Engineer: How does the starting design sit on the colicin D immunity protein domain-containing protein from Mycobacteriales?

The target sequence is MMADGRADVSRMLAVYEPLLRAFVSGELSADNFEAAYLAKFKQDRSQVPGPEFEVLDGLFADVDDYVADAVLRERAGGLDAEQLRDRARAAYTRLYESRPGPGRV

The starting nanobody is QVQLQESGGGLVQPGGSLRLSCAASGRLSGKYTMSWFRQAPGKEREFVATASHSGYRTFYADSVQGRFTVSRDNAKNTVYLQMNSLKPEDTAVYYCAIRFLGDDFESDEYWGQGTQVTVSS

Modelled complex:
Amino acid sequence: MMADGRADVSRMLAVYEPLLRAFVSGELSADNFEAAYLAKFKQDRSQVPGPEFEVLDGLFADVDDYVADAVLRERAGGLDAEQLRDRARAAYTRLYESRPGPGRV
Amino acid sequence: QVQLQESGGGLVQPGGSLRLSCAASGRLSGKYTMSWFRQAPGKEREFVATASHSGYRTFYADSVQGRFTVSRDNAKNTVYLQMNSLKPEDTAVYYCAIRFLGDDFESDEYWGQGTQVTVSS
């Protein structure tokens, strides 16, 4: 029996941190981030329900809405690379930069 | 600002099936999960199932795993709960719930009025 579900959450979050950091920093292009994030999210076996997963799932939906081709995006809608990076930055901040110290729930 | 309407409850014999629906309306901006909870008389409300915002992942309480299936239709803002192999222990009022994601401070959860499911001989 697992005594504390927070270890599972931490393990899940560690799986995504390097990928998100590389994209937010500009090291990774939106096209490469899209491919990597979709594959990682679909293959991840460490996912556990909760507020942290909901952030990752929301970003998965944003990645799915990313359209690299400007002509297609103009006609069908979707996110461009800058909008996707903004979404990833918001997720990164929520998951990794605002995470509480020991005295928070 | 968000209204949830459940339907599909009723009386069914053990081993039977029911399909619940919950249609969401109102201001549905942003990302949200859609979930099912239930409350039997004299018991606390308990989690049943949830569909993630993307719909790519679903999660279930152990007591219903393998018997219940949650799904959502994004075009209709509707979540469904297919309940198979029903048992008397499944008797409860079933509630639909929406929880919004993100860091804004909008209302976090909205609940429907509930629909009664009764499994009895």
């Amino acid at each position: 029996m697992m005594a504390d579900g927070r270890a599972d959450v931490s393990r899940m979050l560690a799986v995504y941190e390097p990928l998100l950091r590389a994209f937010v920093s500009g090291e990774l292009s939106a096209d490469n981030f899209e491919a990597a994030y979709l594959a990682k999210f679909k293959q991840d076996r460490s996912q556990v329900p909760g507020p942290e997963f909901e952030v990752l799932d929301g970003l998965f939906a944003d990645v799915d809405d990313y359209v690299a081709d400007a002509v297609l995006r103009e006609r069908a809608g979707g996110l461009d690379a800058e909008q996707l990076r903004d979404r990833a930055r918001a997720a990164y901040t929520r998951l990794y930069e605002s995470r509480p110290g020991p005295g928070r729930v | 600002q968000v209204q949830l309407q459940e339907s599909g409850g009723g009386l069914v014999q053990p081993g039977g099936s029911l399909r619940l629906s919950c249609a969401a309306s109102g201001r549905l901006s942003g990302k949200y999960t859609m979930s099912w909870f239930r409350q039997a008389p004299g018991k606390e409300r308990e989690f049943v199932a949830t569909a993630s915002h993307s719909g790519y992942r679903t999660f279930y309480a152990d007591s219903v795993q393998g018997r219940f299936t949650v799904s959502r239709d994004n075009a209709k803002n509707t979540v469904y709960l297919q309940m198979n192999s029903l048992k008397p222990e499944d008797t409860a009022v079933y509630y639909c719930a929406i929880r919004f994601l993100g860091d804004d401070f909008e209302s976090d959860e909205y609940w429907g009025q509930g629909t009664q499911v009764t499994v009895s001989s």

Analyst: All structures and outcomes here are computed predictions, untested by experiment, and numbering is sequential along each chain. The nanobody's CDR2 covers target Phe41, Phe53, Asp57 and Phe60. In CDR1, Lys31 pairs with target Asp62, while CDR3's Arg99 and Leu101 meet target Glu54.

Engineer: Take serine 54 to threonine in CDR2, with aspartate 104 to tyrosine and phenylalanine 105 to tyrosine in CDR3. Is that variant a stronger binder?

Analyst: Yes, it is predicted to be stronger and becomes the reference. Thr54 keeps serine's hydrogen bonds to target Asp57 and adds packing on Ala61. Positions 104 and 105 go from no steady contact to lying against the target's helices: Tyr104 on Asp86, Arg87 and Ala90, and Tyr105 between Gly58 and Ala91, hydrogen bonding to Asp62 and, through its backbone, Arg94. The added burial probably helps, though the substitutions share the credit.

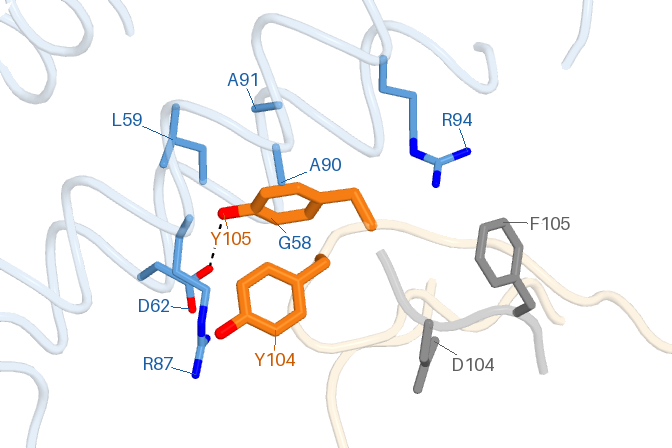
Aspartate 104 to tyrosine and phenylalanine 105 to tyrosine near target Asp62, Arg87 and Ala90, with old side chains gray, new ones orange and the target blue. Dashes in these pictures mark polar contacts in a single prediction; the text goes by what most predictions agree on, which may be fewer bonds.

Engineer: Would swapping in tyrosine 105 to glutamine improve our hit?

Analyst: No, the prediction is a large setback, with no reliable placement. Glutamine can hydrogen bond, but probably cannot replace a ring spread across target Val55, Gly58, Leu59 and Ala91.

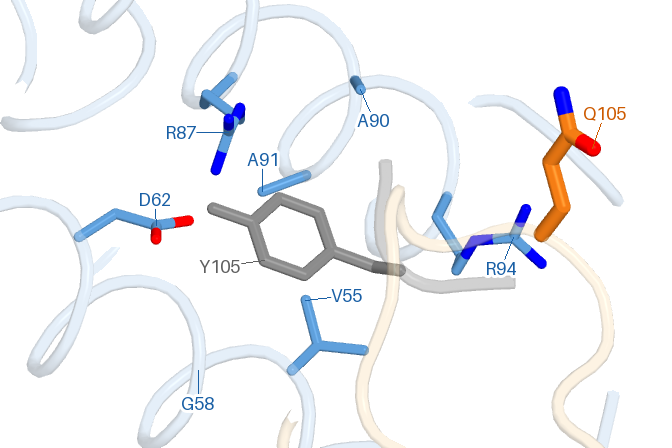
Tyrosine 105 to glutamine near target Val55, Gly58 and Asp62.

Engineer: Would histidine 53 to tyrosine, in CDR2, mature affinity?

Analyst: No, predicted affinity stays about flat, so the reference stands. Both residues bond to target Asp57 through their backbone, and tyrosine's extra contact with Ala61 brings no evident benefit.

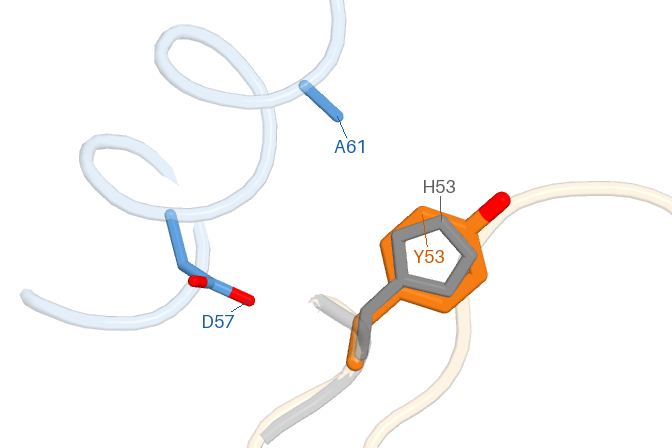
Histidine 53 to tyrosine beside target Asp57 and Ala61.

Engineer: Briefly: threonine 54 to isoleucine plus tyrosine 104 to leucine, and binding?

Analyst: They badly impair predicted binding, leaving the pose uncertain. Isoleucine lacks a hydroxyl for target Asp57, and leucine lacks the flat ring that lies on Arg87. Either loss could be responsible.

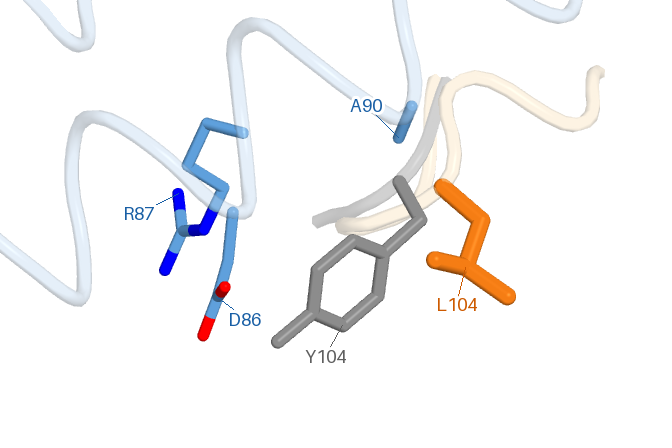
Tyrosine 104 to leucine near target Asp86, Arg87 and Ala90.

Engineer: Does arginine 57 to lysine, in CDR2, with tyrosine 105 to threonine bind more strongly?

Analyst: No, it is predicted to be far weaker, without a dependable pose. Arg57 hydrogen bonds to target Gln47 and the backbone of Phe41, Lys42 and Asp44, a network lysine would struggle to span. Threonine also removes the ring at 105, so the blame cannot be assigned.

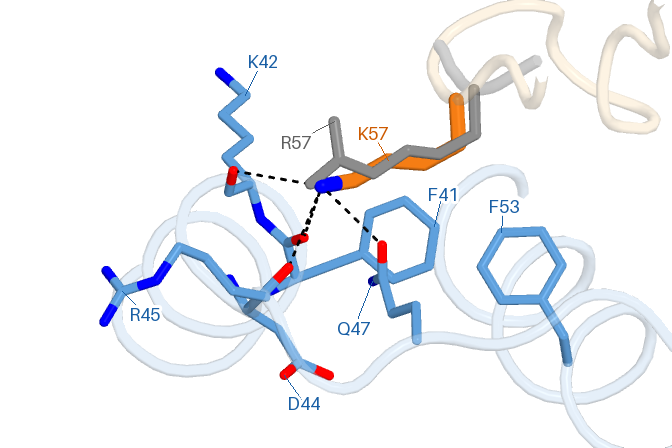
Arginine 57 to lysine near target Phe41, Lys42 and Gln47.

Engineer: Would arginine 99 to glycine be an improvement?

Analyst: No, a major predicted setback, with no clear docking. Glycine removes CDR3's salt bridge and packing with target Glu54, and may also loosen the loop.

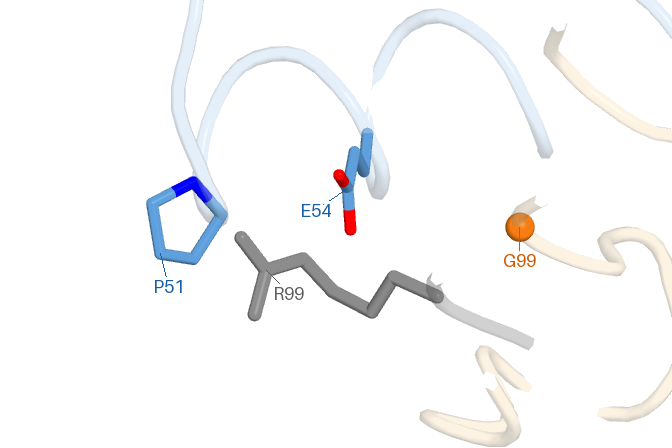
Arginine 99 to glycine near target Pro51 and Glu54.

Engineer: Is tyrosine 56 to arginine, in CDR2, affinity-maturing?

Analyst: No, it sharply erodes predicted affinity, and no convincing complex forms. Tyrosine rests on target Phe41, Lys42 and Phe60. A positive charge probably suits neither the aromatic rings nor the lysine.

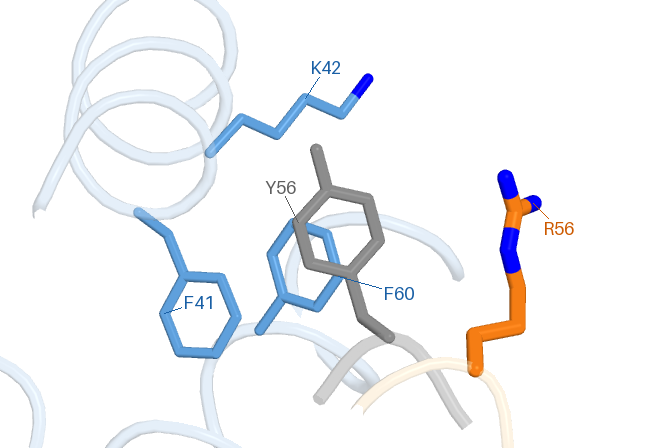
Tyrosine 56 to arginine near target Phe41, Lys42 and Phe60.

Engineer: What do threonine 54 to arginine and phenylalanine 59 to arginine, both in CDR2, do to binding?

Analyst: They greatly impair it in the prediction, and placement is unresolved. Arginine may crowd threonine's site by target Asp57, or poorly replace Phe59 against target Gln47, Val48, Pro49 and Phe53.

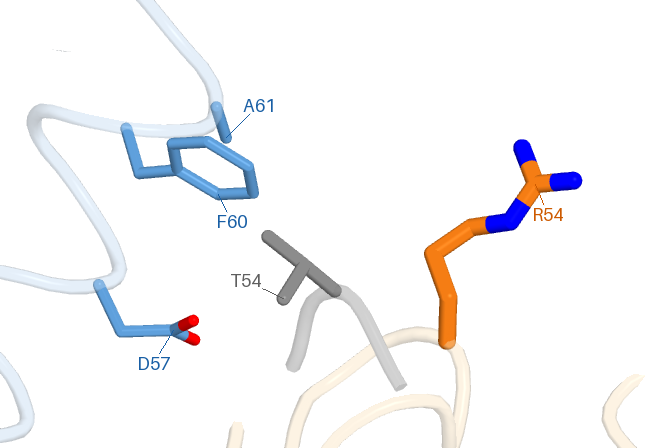
Threonine 54 to arginine near target Asp57, Phe60 and Ala61.

Engineer: Is the leucine 101 to alanine variant stronger?

Analyst: No, it is modelled as much weaker, with no trustworthy pose. Leucine packs only on target Glu54, so the size of the loss suggests it may also support CDR3's shape.

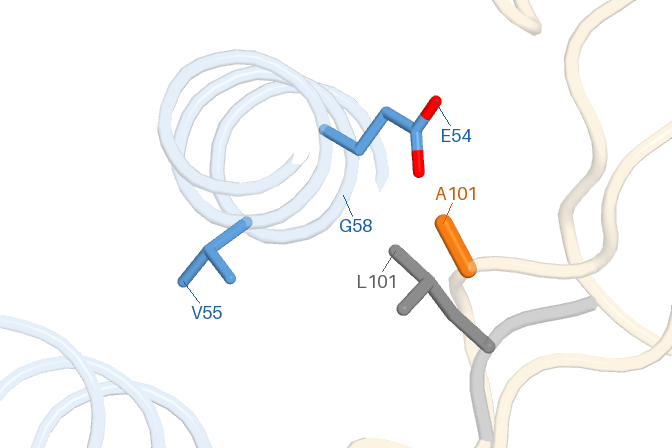
Leucine 101 to alanine near target Glu54, Val55 and Gly58.

Engineer: Would tyrosine 105 to phenylalanine improve on the reference?

Analyst: No, it is a large predicted setback. The ring moves to target Pro51 and Glu52, losing the Asp62 hydrogen bond, and the nanobody's Asp103 loses target Arg87. Tyrosine's hydroxyl apparently holds the ring in its site.

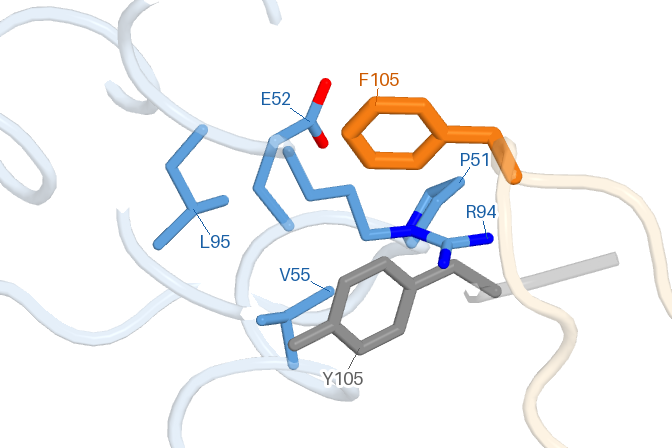
Tyrosine 105 to phenylalanine with target Pro51, Glu52 and Arg94.

Engineer: Does aspartate 103 to alanine, in CDR3, mature affinity?

Analyst: No, it erodes predicted affinity. Aspartate forms a salt bridge with target Arg87, whereas alanine only grazes Arg87 and Asp62, so the charge pairing probably matters.

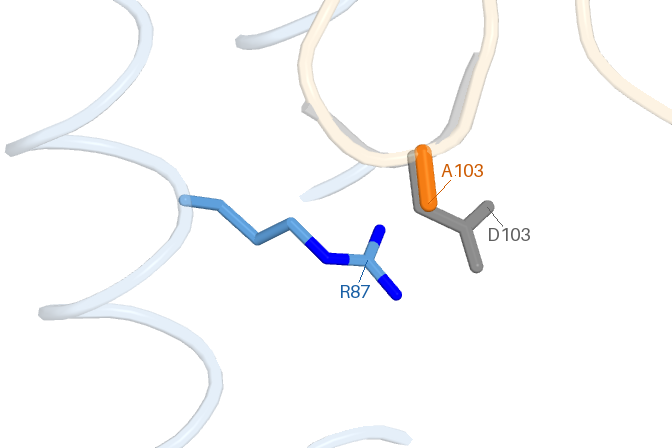
Aspartate 103 to alanine beside target Arg87.

Engineer: And binding with tyrosine 56 to phenylalanine plus tyrosine 105 to glutamine?

Analyst: Severely impaired, by prediction, with no settled pose. Phenylalanine keeps a ring for target Phe41 and Phe60, but Gln105 alone already does this much damage, so we learn little about the hydroxyl at 56.

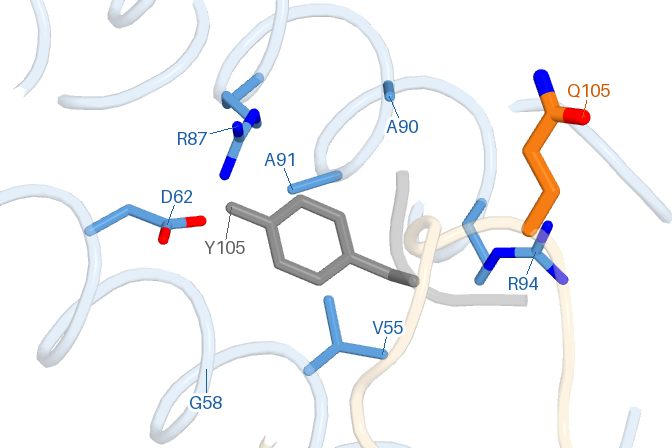
Tyrosine 105 to glutamine near target Gly58, Asp62 and Ala91.

Engineer: Does phenylalanine 59 to tyrosine give a stronger binder?

Analyst: No, it is expected to be far weaker, and its placement is unreliable. The added hydroxyl may lack room or a partner against target Val48, Pro49 and Phe53, though the contacts do not establish why.

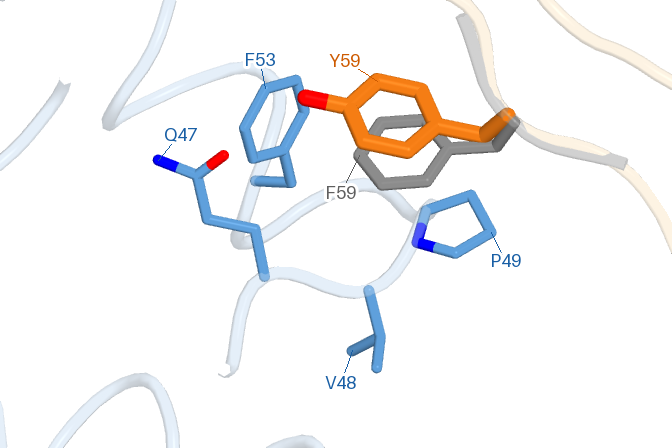
Phenylalanine 59 to tyrosine near target Val48, Pro49 and Phe53.

Engineer: Would phenylalanine 59 to tryptophan improve our hit?

Analyst: No, it is a predicted setback, though less severe. Tryptophan touches the same target residues, but salt bridges to target Glu54 and Arg87 disappear. Its bulk may nudge the nanobody out of register.

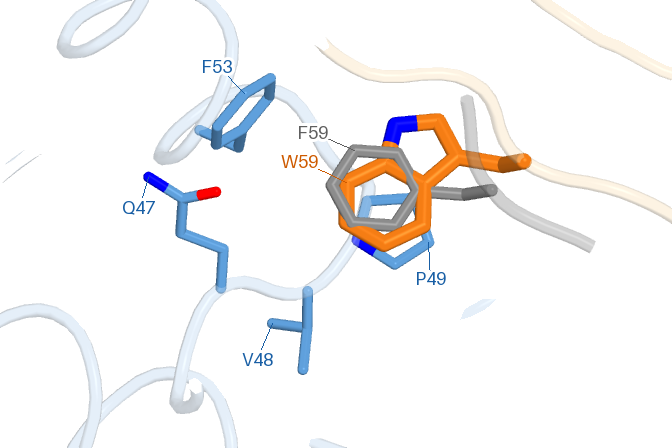
Phenylalanine 59 to tryptophan against target Gln47, Pro49 and Phe53.

Engineer: Would histidine 53 to glycine count as affinity-maturing?

Analyst: Yes, it matures predicted affinity and becomes the reference. The backbone bond to target Asp57 remains, while the nanobody's Arg57 loses its bond to target Asp44. These contacts do not explain the gain; glycine may let CDR2 turn more comfortably.

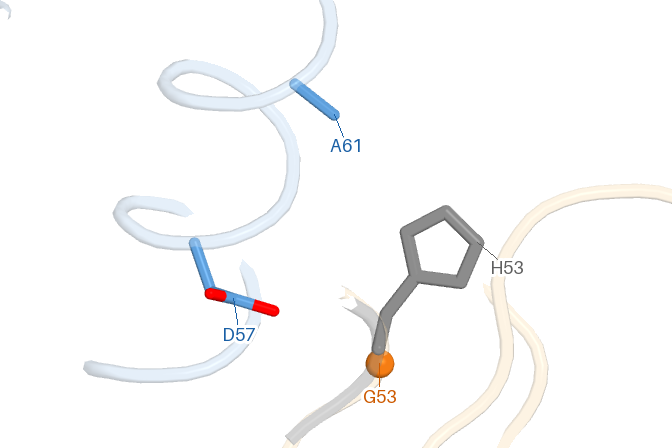
Histidine 53 to glycine beside target Asp57 and Ala61.

Engineer: Briefly: threonine 33 to serine in CDR1, plus serine 107 to isoleucine in CDR3?

Analyst: They improve predicted binding, making this the reference. Ser33 keeps threonine's packing on target Glu54 and adds a hydrogen bond. Position 107, previously without steady contact, now sets a nonpolar side chain on target Pro51. Either or both may contribute.

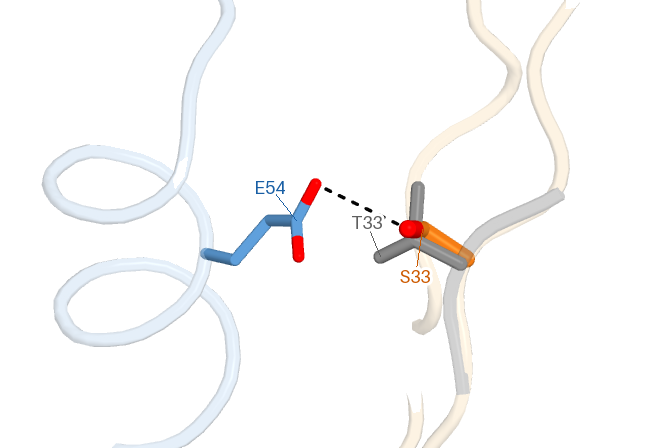
Threonine 33 to serine beside target Glu54.

Engineer: Is threonine 54 to aspartate with tyrosine 56 to leucine stronger than the reference?

Analyst: No, it is predicted to be far weaker, and the pose shifts. Asp54 puts a like charge beside target Asp57 where threonine hydrogen bonds, and Leu56 loses tyrosine's hold on target Phe41, Lys42 and Phe60. Both plausibly hurt.

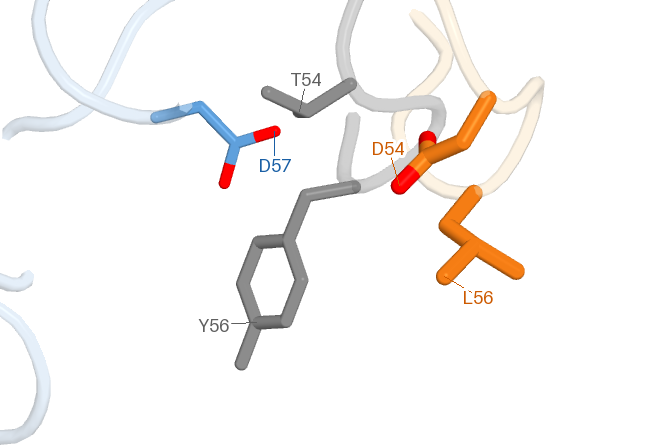
Threonine 54 to aspartate and tyrosine 56 to leucine, with target Asp57.

Engineer: Which design comes out best?

Analyst: The one carrying Ser33, Gly53, Thr54, Tyr104, Tyr105 and Ile107. It is predicted to bind far better than the start, with a confidently modelled interface.

Its sequence is QVQLQESGGGLVQPGGSLRLSCAASGRLSGKYSMSWFRQAPGKEREFVATASGTGYRTFYADSVQGRFTVSRDNAKNTVYLQMNSLKPEDTAVYYCAIRFLGDYYEIDEYWGQGTQVTVSS

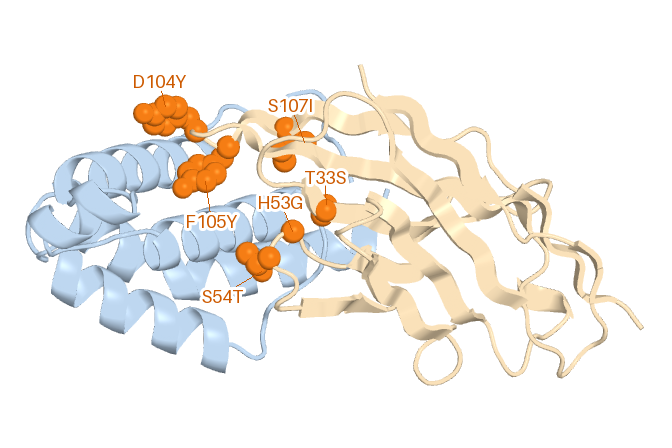
The final complex, with the target pale blue, the nanobody pale orange and side chains differing from the start as orange spheres.

Engineer: So what does this target want from a binder?

Analyst: In CDR3, the predictions favor tyrosine at 105, with its ring between the helices and its hydroxyl available to target Asp62. They favor Arg99 and Leu101 against target Glu54, and Asp103 opposite target Arg87. In CDR2, they favor glycine at 53, a ring at 56 over target Phe41 and Phe60, and phenylalanine at 59 against target Pro49 and Phe53.

Small hydroxyl side chains at 33 and 54, Arg57, Tyr104 and nonpolar Ile107 also fit, though their evidence comes from combined substitutions. The predictions argue against replacing Tyr105, trimming 99, 101 or 103, enlarging 59, or putting a positive charge at 56, and probably against an acid beside target Asp57.